The starting design is an 83-residue helical minibinder that lays its second helix across a tryptophan-rich face of its target, the very short patch repair endonuclease from Actinomycetes. No assay lies behind this account: the structures and all effects on binding are model predictions.

Target sequence: MTKTKTQVVQPRDPAVTSRIMSAVRAKDTKPELLLRRAVHARGGRYRLHAADVPGRPDLVVRGKKIAIFVDGDLWHGNPAEWRRRGKDDLAGLFPTRTQWWVDKIERNVRRDQDVDRELAARGWRVLRLWASDIIADPDAAADRVIIALREDS

Starting design: MLSEEERRRIAEEVARAVLGVRAPSEEVVFLFLYFLDIYEAFGGRDVERGIREAFRIANADYTDEQVREIRRALRRILREARR

Predicted complex (target, then binder):
Amino acid sequence: MTKTKTQVVQPRDPAVTSRIMSAVRAKDTKPELLLRRAVHARGGRYRLHAADVPGRPDLVVRGKKIAIFVDGDLWHGNPAEWRRRGKDDLAGLFPTRTQWWVDKIERNVRRDQDVDRELAARGWRVLRLWASDIIADPDAAADRVIIALREDS
Amino acid sequence: MLSEEERRRIAEEVARAVLGVRAPSEEVVFLFLYFLDIYEAFGGRDVERGIREAFRIANADYTDEQVREIRRALRRILREARR
């Protein structure tokens, strides 16, 4: 080919961009999408990302006052994360600036507990699902949601 | 020496550059702050290994190309910030 390109703007690989966007977004993350699909397939009905409900749950069922959170394992302090990696505690996940990260995650955990208490005080039921559990078995995670929806409040 | 506020701004800039988003979420910013901490603490292949581990902890899929892109963006943006 004799033609010379003046400049080539290399867009990101759509597959790479899609997975990064799916995995690291604040909304519509991979486990959120998996859970929503599985709950919808079971006839569950919900509203998304309720900004007016304490803690801004990922899914809400207002008529039943059920708030559902899809918690990222690292950021919300799932003990299984460091155990799965053979670490003794949360600190073992952070090879540098360890105390800063431990303090950050512990603050997130306390905030989650405060949100749960506030929701309970307002008559909401709270269901927190680990992202890793949803990824491993979306159907089992959806079953927990459906069970909560069918319980008479 | 970079302040905590400067470190956050760098992490946000790297996230914007790599992800093509204007306003990364707080969780995204913290993931990229962790990438920055890894970059500053380690060298060579240890940086890329640390980035892969962080993706795994975040339950995110990744490719070697993404890991290299993040490392390159960290290098570029950190160099600009230190001038």

On the binder's helix 2, Phe30, Leu31, Leu33 and Tyr34 cover the target's Trp75, Trp100 and Trp101, while Glu26 and Asp37 pair with its Lys104 and Arg97. Helix 1 also reaches target Arg97, and helix 3 meets target Leu74 and Arg85. The loop that follows touches target Asp73 and Ile135. Every substitution is in the binder, and each mutant is built on and compared with the reference, the best design up to that point.

The first mutant has isoleucine in place of Glu53 and aspartate in place of Asn59. Glu53 forms a salt bridge with target Arg85, and Asn59 hydrogen-bonds to target Asp73 while resting against Ser132 and Ile135. Predicted affinity is much lower, and the model cannot place the binder with confidence. Losing an ion pair and setting a carboxylate beside the target's Asp73 could both contribute.

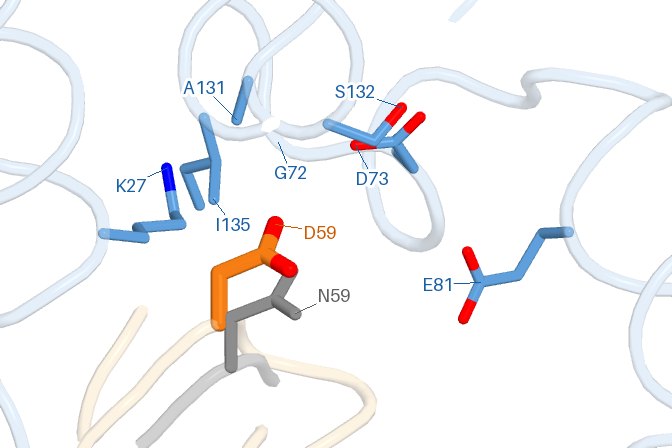
Aspartate in place of Asn59 near target Asp73, Glu81 and Ile135, with the old side chain gray, the new one orange and target residues blue. Dashes in these pictures mark polar contacts in a single prediction; some don't hold up in repeat predictions, and the text doesn't count them.

Next comes aspartate in place of Phe30, whose ring lies against the target's Trp75, Trp100, Trp101 and Lys104. The substitution is predicted to stabilize the complex greatly, and this mutant becomes the reference. Asp30 still touches Trp75 and Trp101 and forms a salt bridge with Lys104, while binder Glu26 gains one with target Arg111. The ring may have been too bulky for this spot. An acid suits the basic neighbors, but this result cannot separate charge from size.

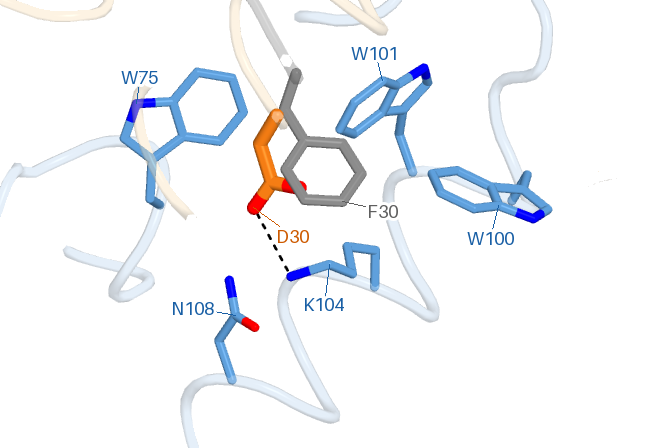
Aspartate in place of Phe30, among target Trp75, Trp100, Trp101 and Lys104.

Aspartate in place of Glu26 is combined with alanine in place of Leu33. Glu26 bridges the target's Lys104 and Arg111, and Leu33 covers its Trp100 and Trp101. The pair has lower predicted affinity. Asp26 holds no lasting contact and Ala33 reaches only Trp101, so either side chain may simply be too short.

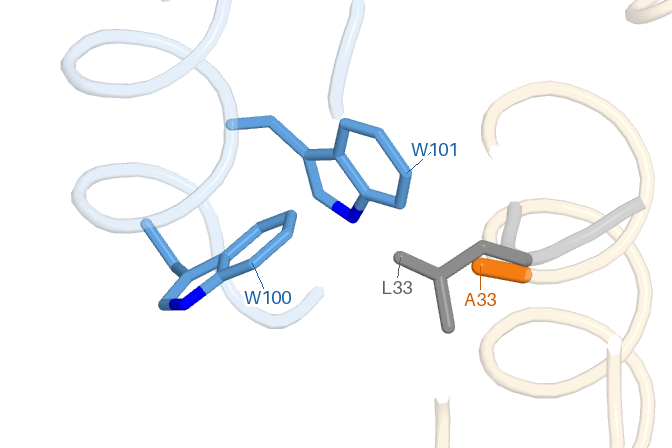
Alanine in place of Leu33, beside target Trp100 and Trp101.

Another mutant carries asparagine in place of Glu4 and glutamate in place of Arg56. Glu4 pairs with target Arg97 and both hydrogen-bonds to and leans on Trp100, whereas Arg56 only grazes target Arg85. Predicted affinity is higher, and both substitutions are carried forward. Asn4 hydrogen-bonds to Arg97 and stays against Trp100, and the backbone of Glu56 hydrogen-bonds to Arg85. Binder Tyr34 now meets target Leu74, and binder Ile38 and Ala41 settle on target Pro95. Removing a positive charge near Arg85 may help, though neither substitution is tested alone.

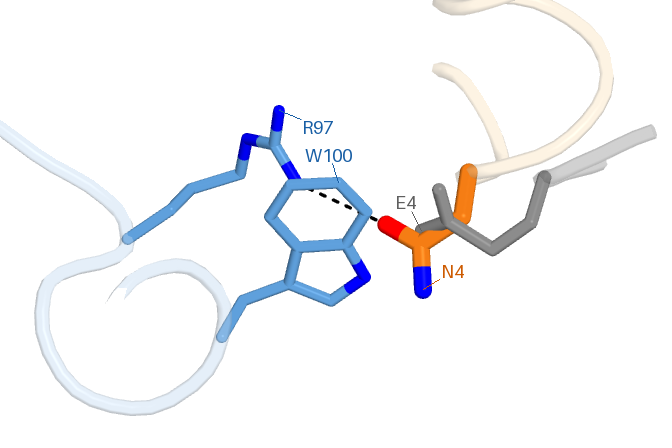
Asparagine in place of Glu4, with target Arg97 and Trp100.

Glutamine in place of Glu26 comes with leucine in place of Ile57. The glutamate holds the target's Lys104 and Arg111, and the isoleucine nestles among its Leu74, Glu81, Arg85 and Leu93. Together they are predicted to destabilize the complex severely. The binder shifts, Gln26 only brushes Lys104, and Leu57 keeps just Arg85 and Leu93. The lost salt bridges are a likely cost, perhaps compounded by looser packing.

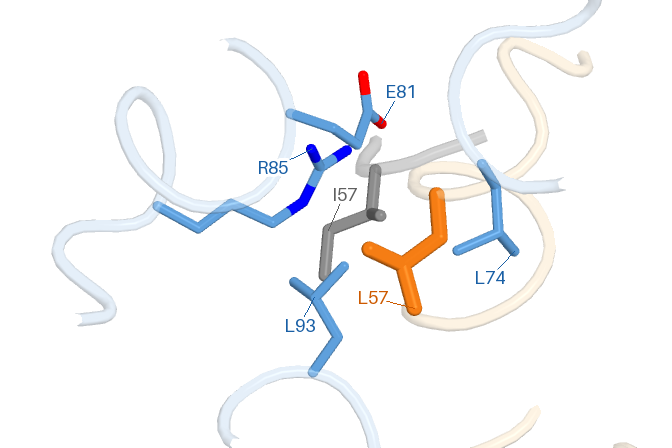
Leucine in place of Ile57, among target Leu74, Glu81, Arg85 and Leu93.

On helix 4, glycine goes in place of Gln66, which hydrogen-bonds to the backbone of target Ile20. Predicted affinity is lower. Gly66 makes no persistent contact, and a new salt bridge from binder Glu65 to target Arg19 does not make up the loss. Besides removing a hydrogen bond, glycine probably loosens the helix.

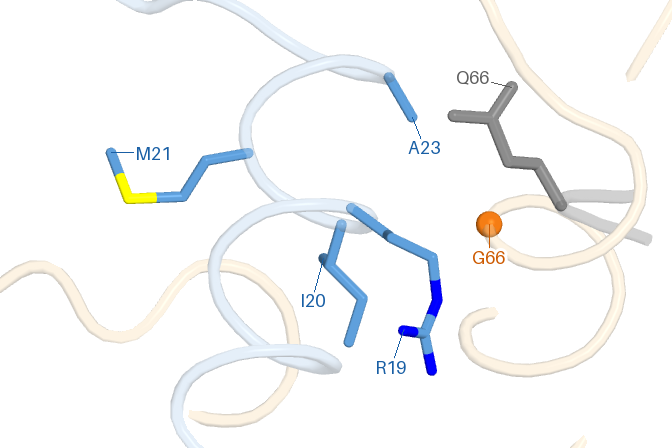
Glycine in place of Gln66, near target Arg19 and Ile20.

Glutamate in place of Asn4 is then paired with leucine in place of Ile57. Asn4 touches the target's Arg97 and Trp100, and Ile57 its Leu74, Glu81, Arg85 and Leu93. Predicted affinity is essentially unchanged, so the reference stays. Although the binder moves, Glu4 recovers its salt bridge and Leu57 keeps all the isoleucine's partners. Unless the two effects cancel, both substitutions are tolerated, which points toward position 56 for the earlier gain and position 26 for the earlier loss.

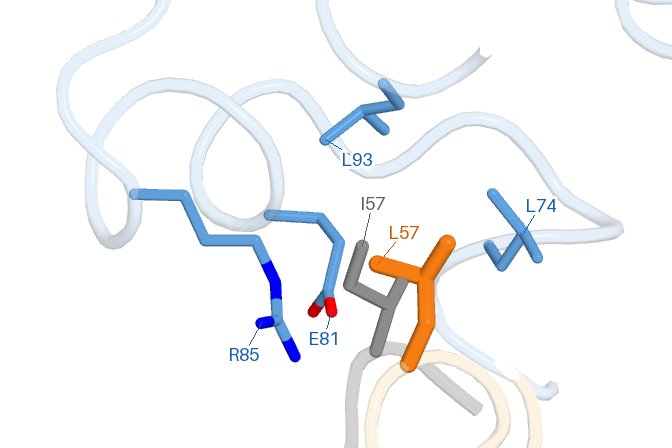
Leucine in place of Ile57, with target Leu74, Glu81, Arg85 and Leu93 around it.

The next substitution is tryptophan in place of Phe55, a helix 3 residue resting on target Val24. It is predicted to destabilize the complex. Trp55 finds no stable partner, the binder shifts, and its Leu19 also leaves Val24. The larger ring probably does not fit the space that phenylalanine occupies.

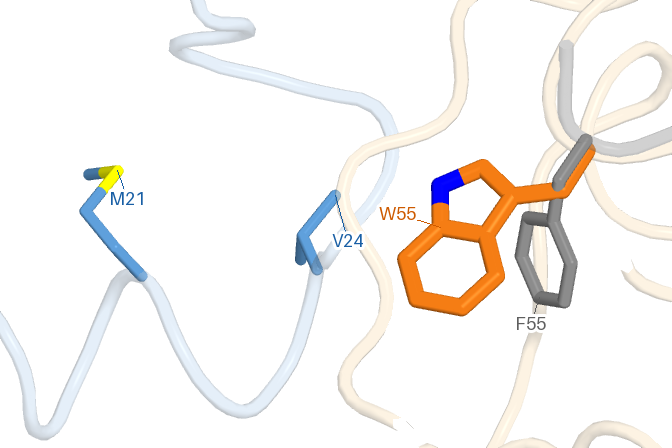
Tryptophan in place of Phe55, near target Met21 and Val24.

With histidine in place of Leu31, which sits against the target's Val24 and Trp75, predicted affinity is lower. His31 stays on Trp75 and hydrogen-bonds to it but leaves Val24, and binder Glu27 loses its hydrogen bond to target His76. A polar ring seems a poor exchange for leucine's shape on this nonpolar patch.

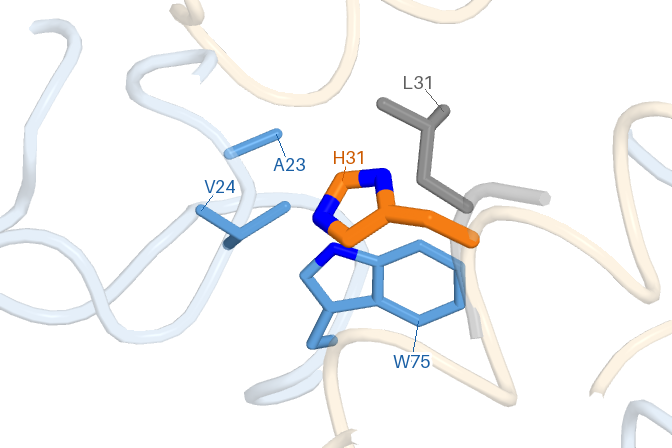
Histidine in place of Leu31, beside target Val24 and Trp75.

The loop after helix 3 receives glutamine in place of Asn59 and valine in place of Ala60. In the reference, Asn59 touches only target Ile135, and Ala60 scarcely reaches target Ala23. This mutant has higher predicted affinity and takes over as the reference. Gln59 hydrogen-bonds to both the side chain and backbone of target Asp73 while keeping Ile135, and Val60 fits against Ala23 and Val24. Each appears to close a gap, so the credit cannot be divided.

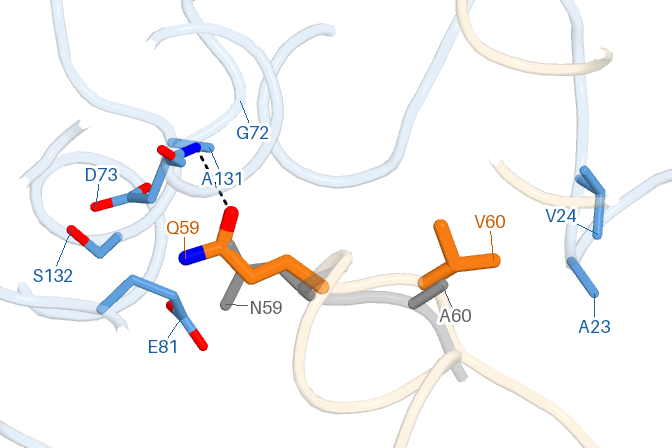
Glutamine in place of Asn59 and valine in place of Ala60, near target Ala23, Val24 and Asp73.

Lysine in place of Arg7 is tried alongside valine in place of Leu31. Arg7 lies against target Arg97 despite their like charges, and Leu31 against target Trp75. The result is far lower predicted affinity. Lys7 keeps the repulsion without the packing. Val31 still touches Trp75, but the binder shifts and its Glu27 lets go of target His76. Arginine's flat end group may stack where lysine cannot, and valine is both shorter than leucine and less suited to a helix.

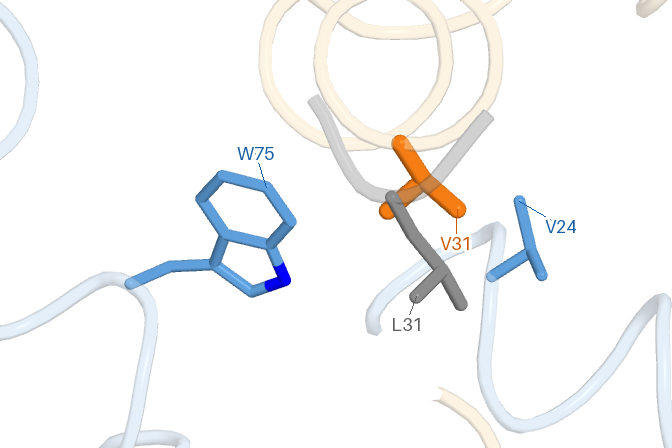
Valine in place of Leu31, with target Val24 and Trp75.

Glutamine in place of Glu26 returns, now with leucine in place of Gln59. The original residues supply the salt bridges to target Lys104 and Arg111 and the hydrogen bonds to target Asp73. The combination is predicted to destabilize the complex. Gln26 hardly meets Lys104, and Leu59 spreads over the target's Asp73, Ala131, Ser132 and Ile135 without hydrogen bonding. The wider nonpolar contact apparently cannot repay the polar losses at the two sites.

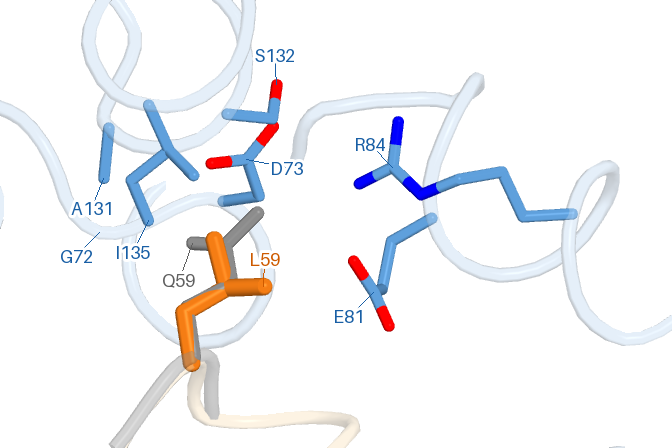
Leucine in place of Gln59, among target Asp73, Ala131, Ser132 and Ile135.

A single substitution puts asparagine in place of Glu26, the partner of target Lys104 and Arg111. Predicted affinity is lower, and Asn26 makes no sustained contact. This isolates position 26 and, with the aspartate and glutamine mutants, suggests that it needs both length and negative charge.

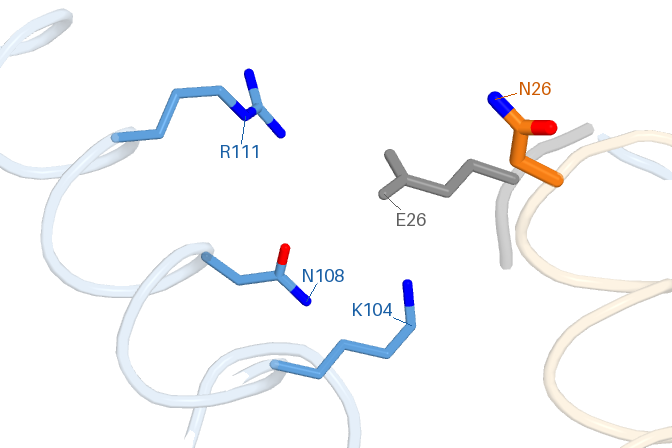
Asparagine in place of Glu26, near target Lys104, Asn108 and Arg111.

Tryptophan goes in place of Glu56, whose backbone hydrogen-bonds to target Arg85. A large destabilization of the complex is predicted. Trp56 lies against Arg85, but the hydrogen bond disappears, as do helix 2's contacts from Tyr34 to target Leu74 and from Ile38 and Ala41 to target Pro95. The bulky ring may disturb the seating of the wider interface.

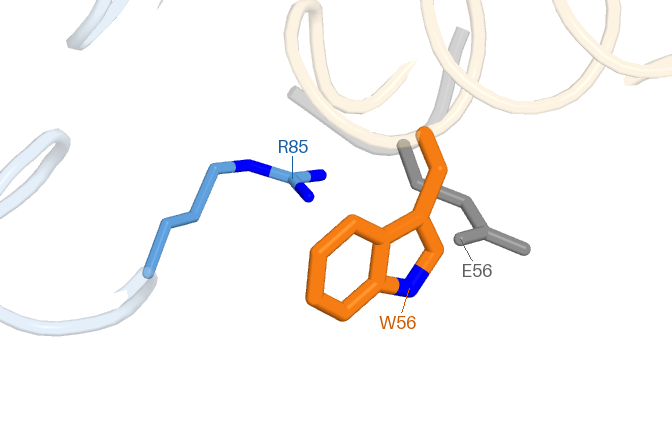
Tryptophan in place of Glu56, beside target Arg85.

Serine in place of Glu56 alters the same contact with target Arg85. Predicted affinity holds about level, and glutamate is retained. Ser56 preserves the backbone hydrogen bond and adds one through its hydroxyl. A negative charge therefore seems unnecessary here, and what may matter is letting the backbone approach Arg85 without bulk or repulsion.

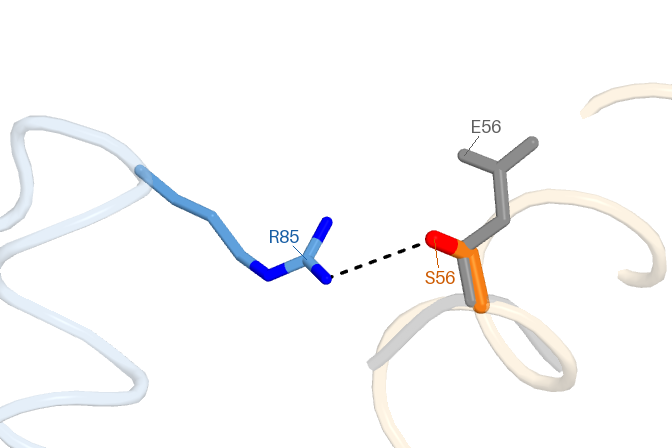
Serine in place of Glu56, beside target Arg85.

The following mutant has histidine in place of Arg7 and leucine in place of Ile38, residues that rest on target Arg97 and Pro95 respectively. Its predicted affinity is much lower. Both new side chains keep those partners, and the like-charge pairing is gone, so the local contacts do not explain the drop. The binder does shift, pulling its Phe42, Glu56 and Ile57 away from target Pro95, Arg85 and Leu93.

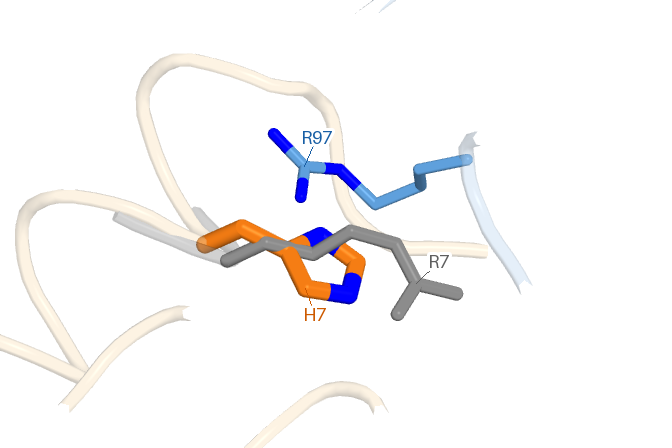
Histidine in place of Arg7, next to target Arg97.

Leucine in place of Phe55 accompanies glutamate in place of Gln59. Phe55 touches target Val24, and Gln59 hydrogen-bonds to target Asp73. These substitutions are predicted to destabilize the complex strongly. The binder moves, Leu55 loses Val24, and Glu59 sits close to the target's acidic Asp73 and Glu81. Repulsion is a plausible cause, as with aspartate at this position, although neither acid is tested by itself.

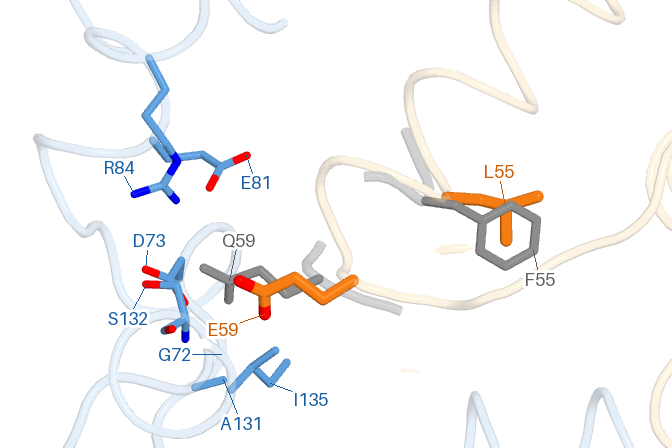
Glutamate in place of Gln59 and leucine in place of Phe55, with target Asp73, Glu81 and Ile135.

Threonine in place of Val18 is combined with leucine in place of Asp30. Val18 has no regular target contact, while Asp30 touches target Trp75 and Trp101 and pairs with Lys104. Predicted affinity is about the same, and the reference stands. Thr18 remains out of contact, and Leu30 lies against all the aspartate's partners, though binder Glu26 loses target Arg111. The large gain at position 30 may thus owe more to removing phenylalanine than to adding a charge.

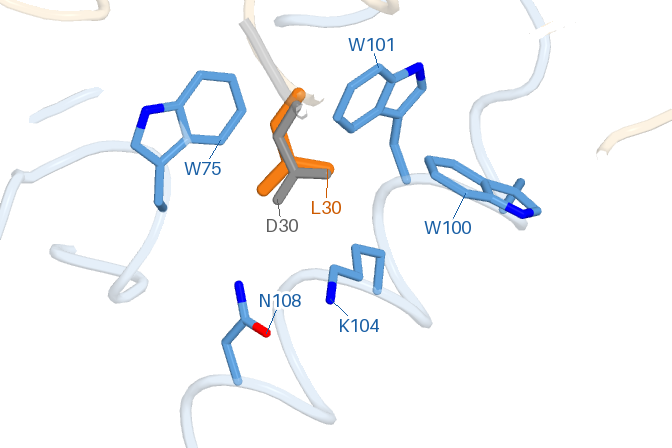
Leucine in place of Asp30, among target Trp75, Trp101 and Lys104.

The best design overall carries Asn4, Asp30, Glu56, Gln59 and Val60. Its interface is modelled with confidence, and its predicted affinity is far higher than that of the starting design.

Final design: MLSNEERRRIAEEVARAVLGVRAPSEEVVDLFLYFLDIYEAFGGRDVERGIREAFEIAQVDYTDEQVREIRRALRRILREARR

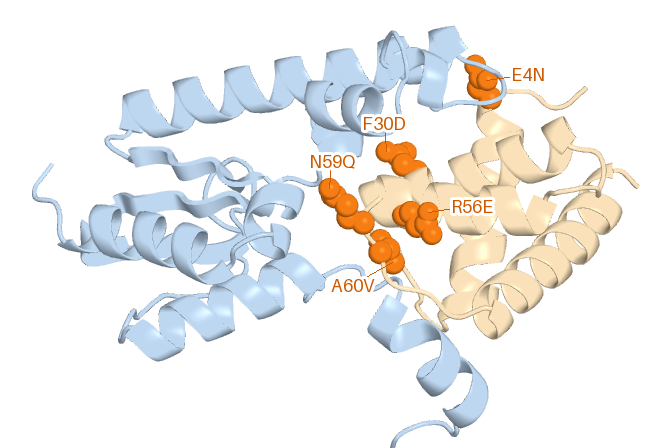
The whole final complex, with the target pale blue, the binder pale orange and side chains that differ from the start as orange spheres.

For this target, the predictions favor a binder whose helix 2 covers the tryptophan patch with Leu31, Leu33 and Tyr34 and meets target Pro95 with Ile38, Ala41 and Phe42. Position 30 does best with something smaller than phenylalanine, either aspartate or leucine. Glutamate is preferred at 26, where it reaches target Lys104 and Arg111, and Asp37 supplies an acid for target Arg97. Position 56 takes glutamate or serine beside target Arg85, and 57 a branched nonpolar side chain. Gln59 for target Asp73 and Val60 for target Ala23 and Val24 are favored as a pair. Phe55 and Gln66 are worth keeping, as is Arg7, though it was only ever changed alongside another residue. The predictions argue against tryptophan at 55 or 56, histidine at 31, glycine at 66, a shorter or neutral residue at 26, and probably any acid at 59.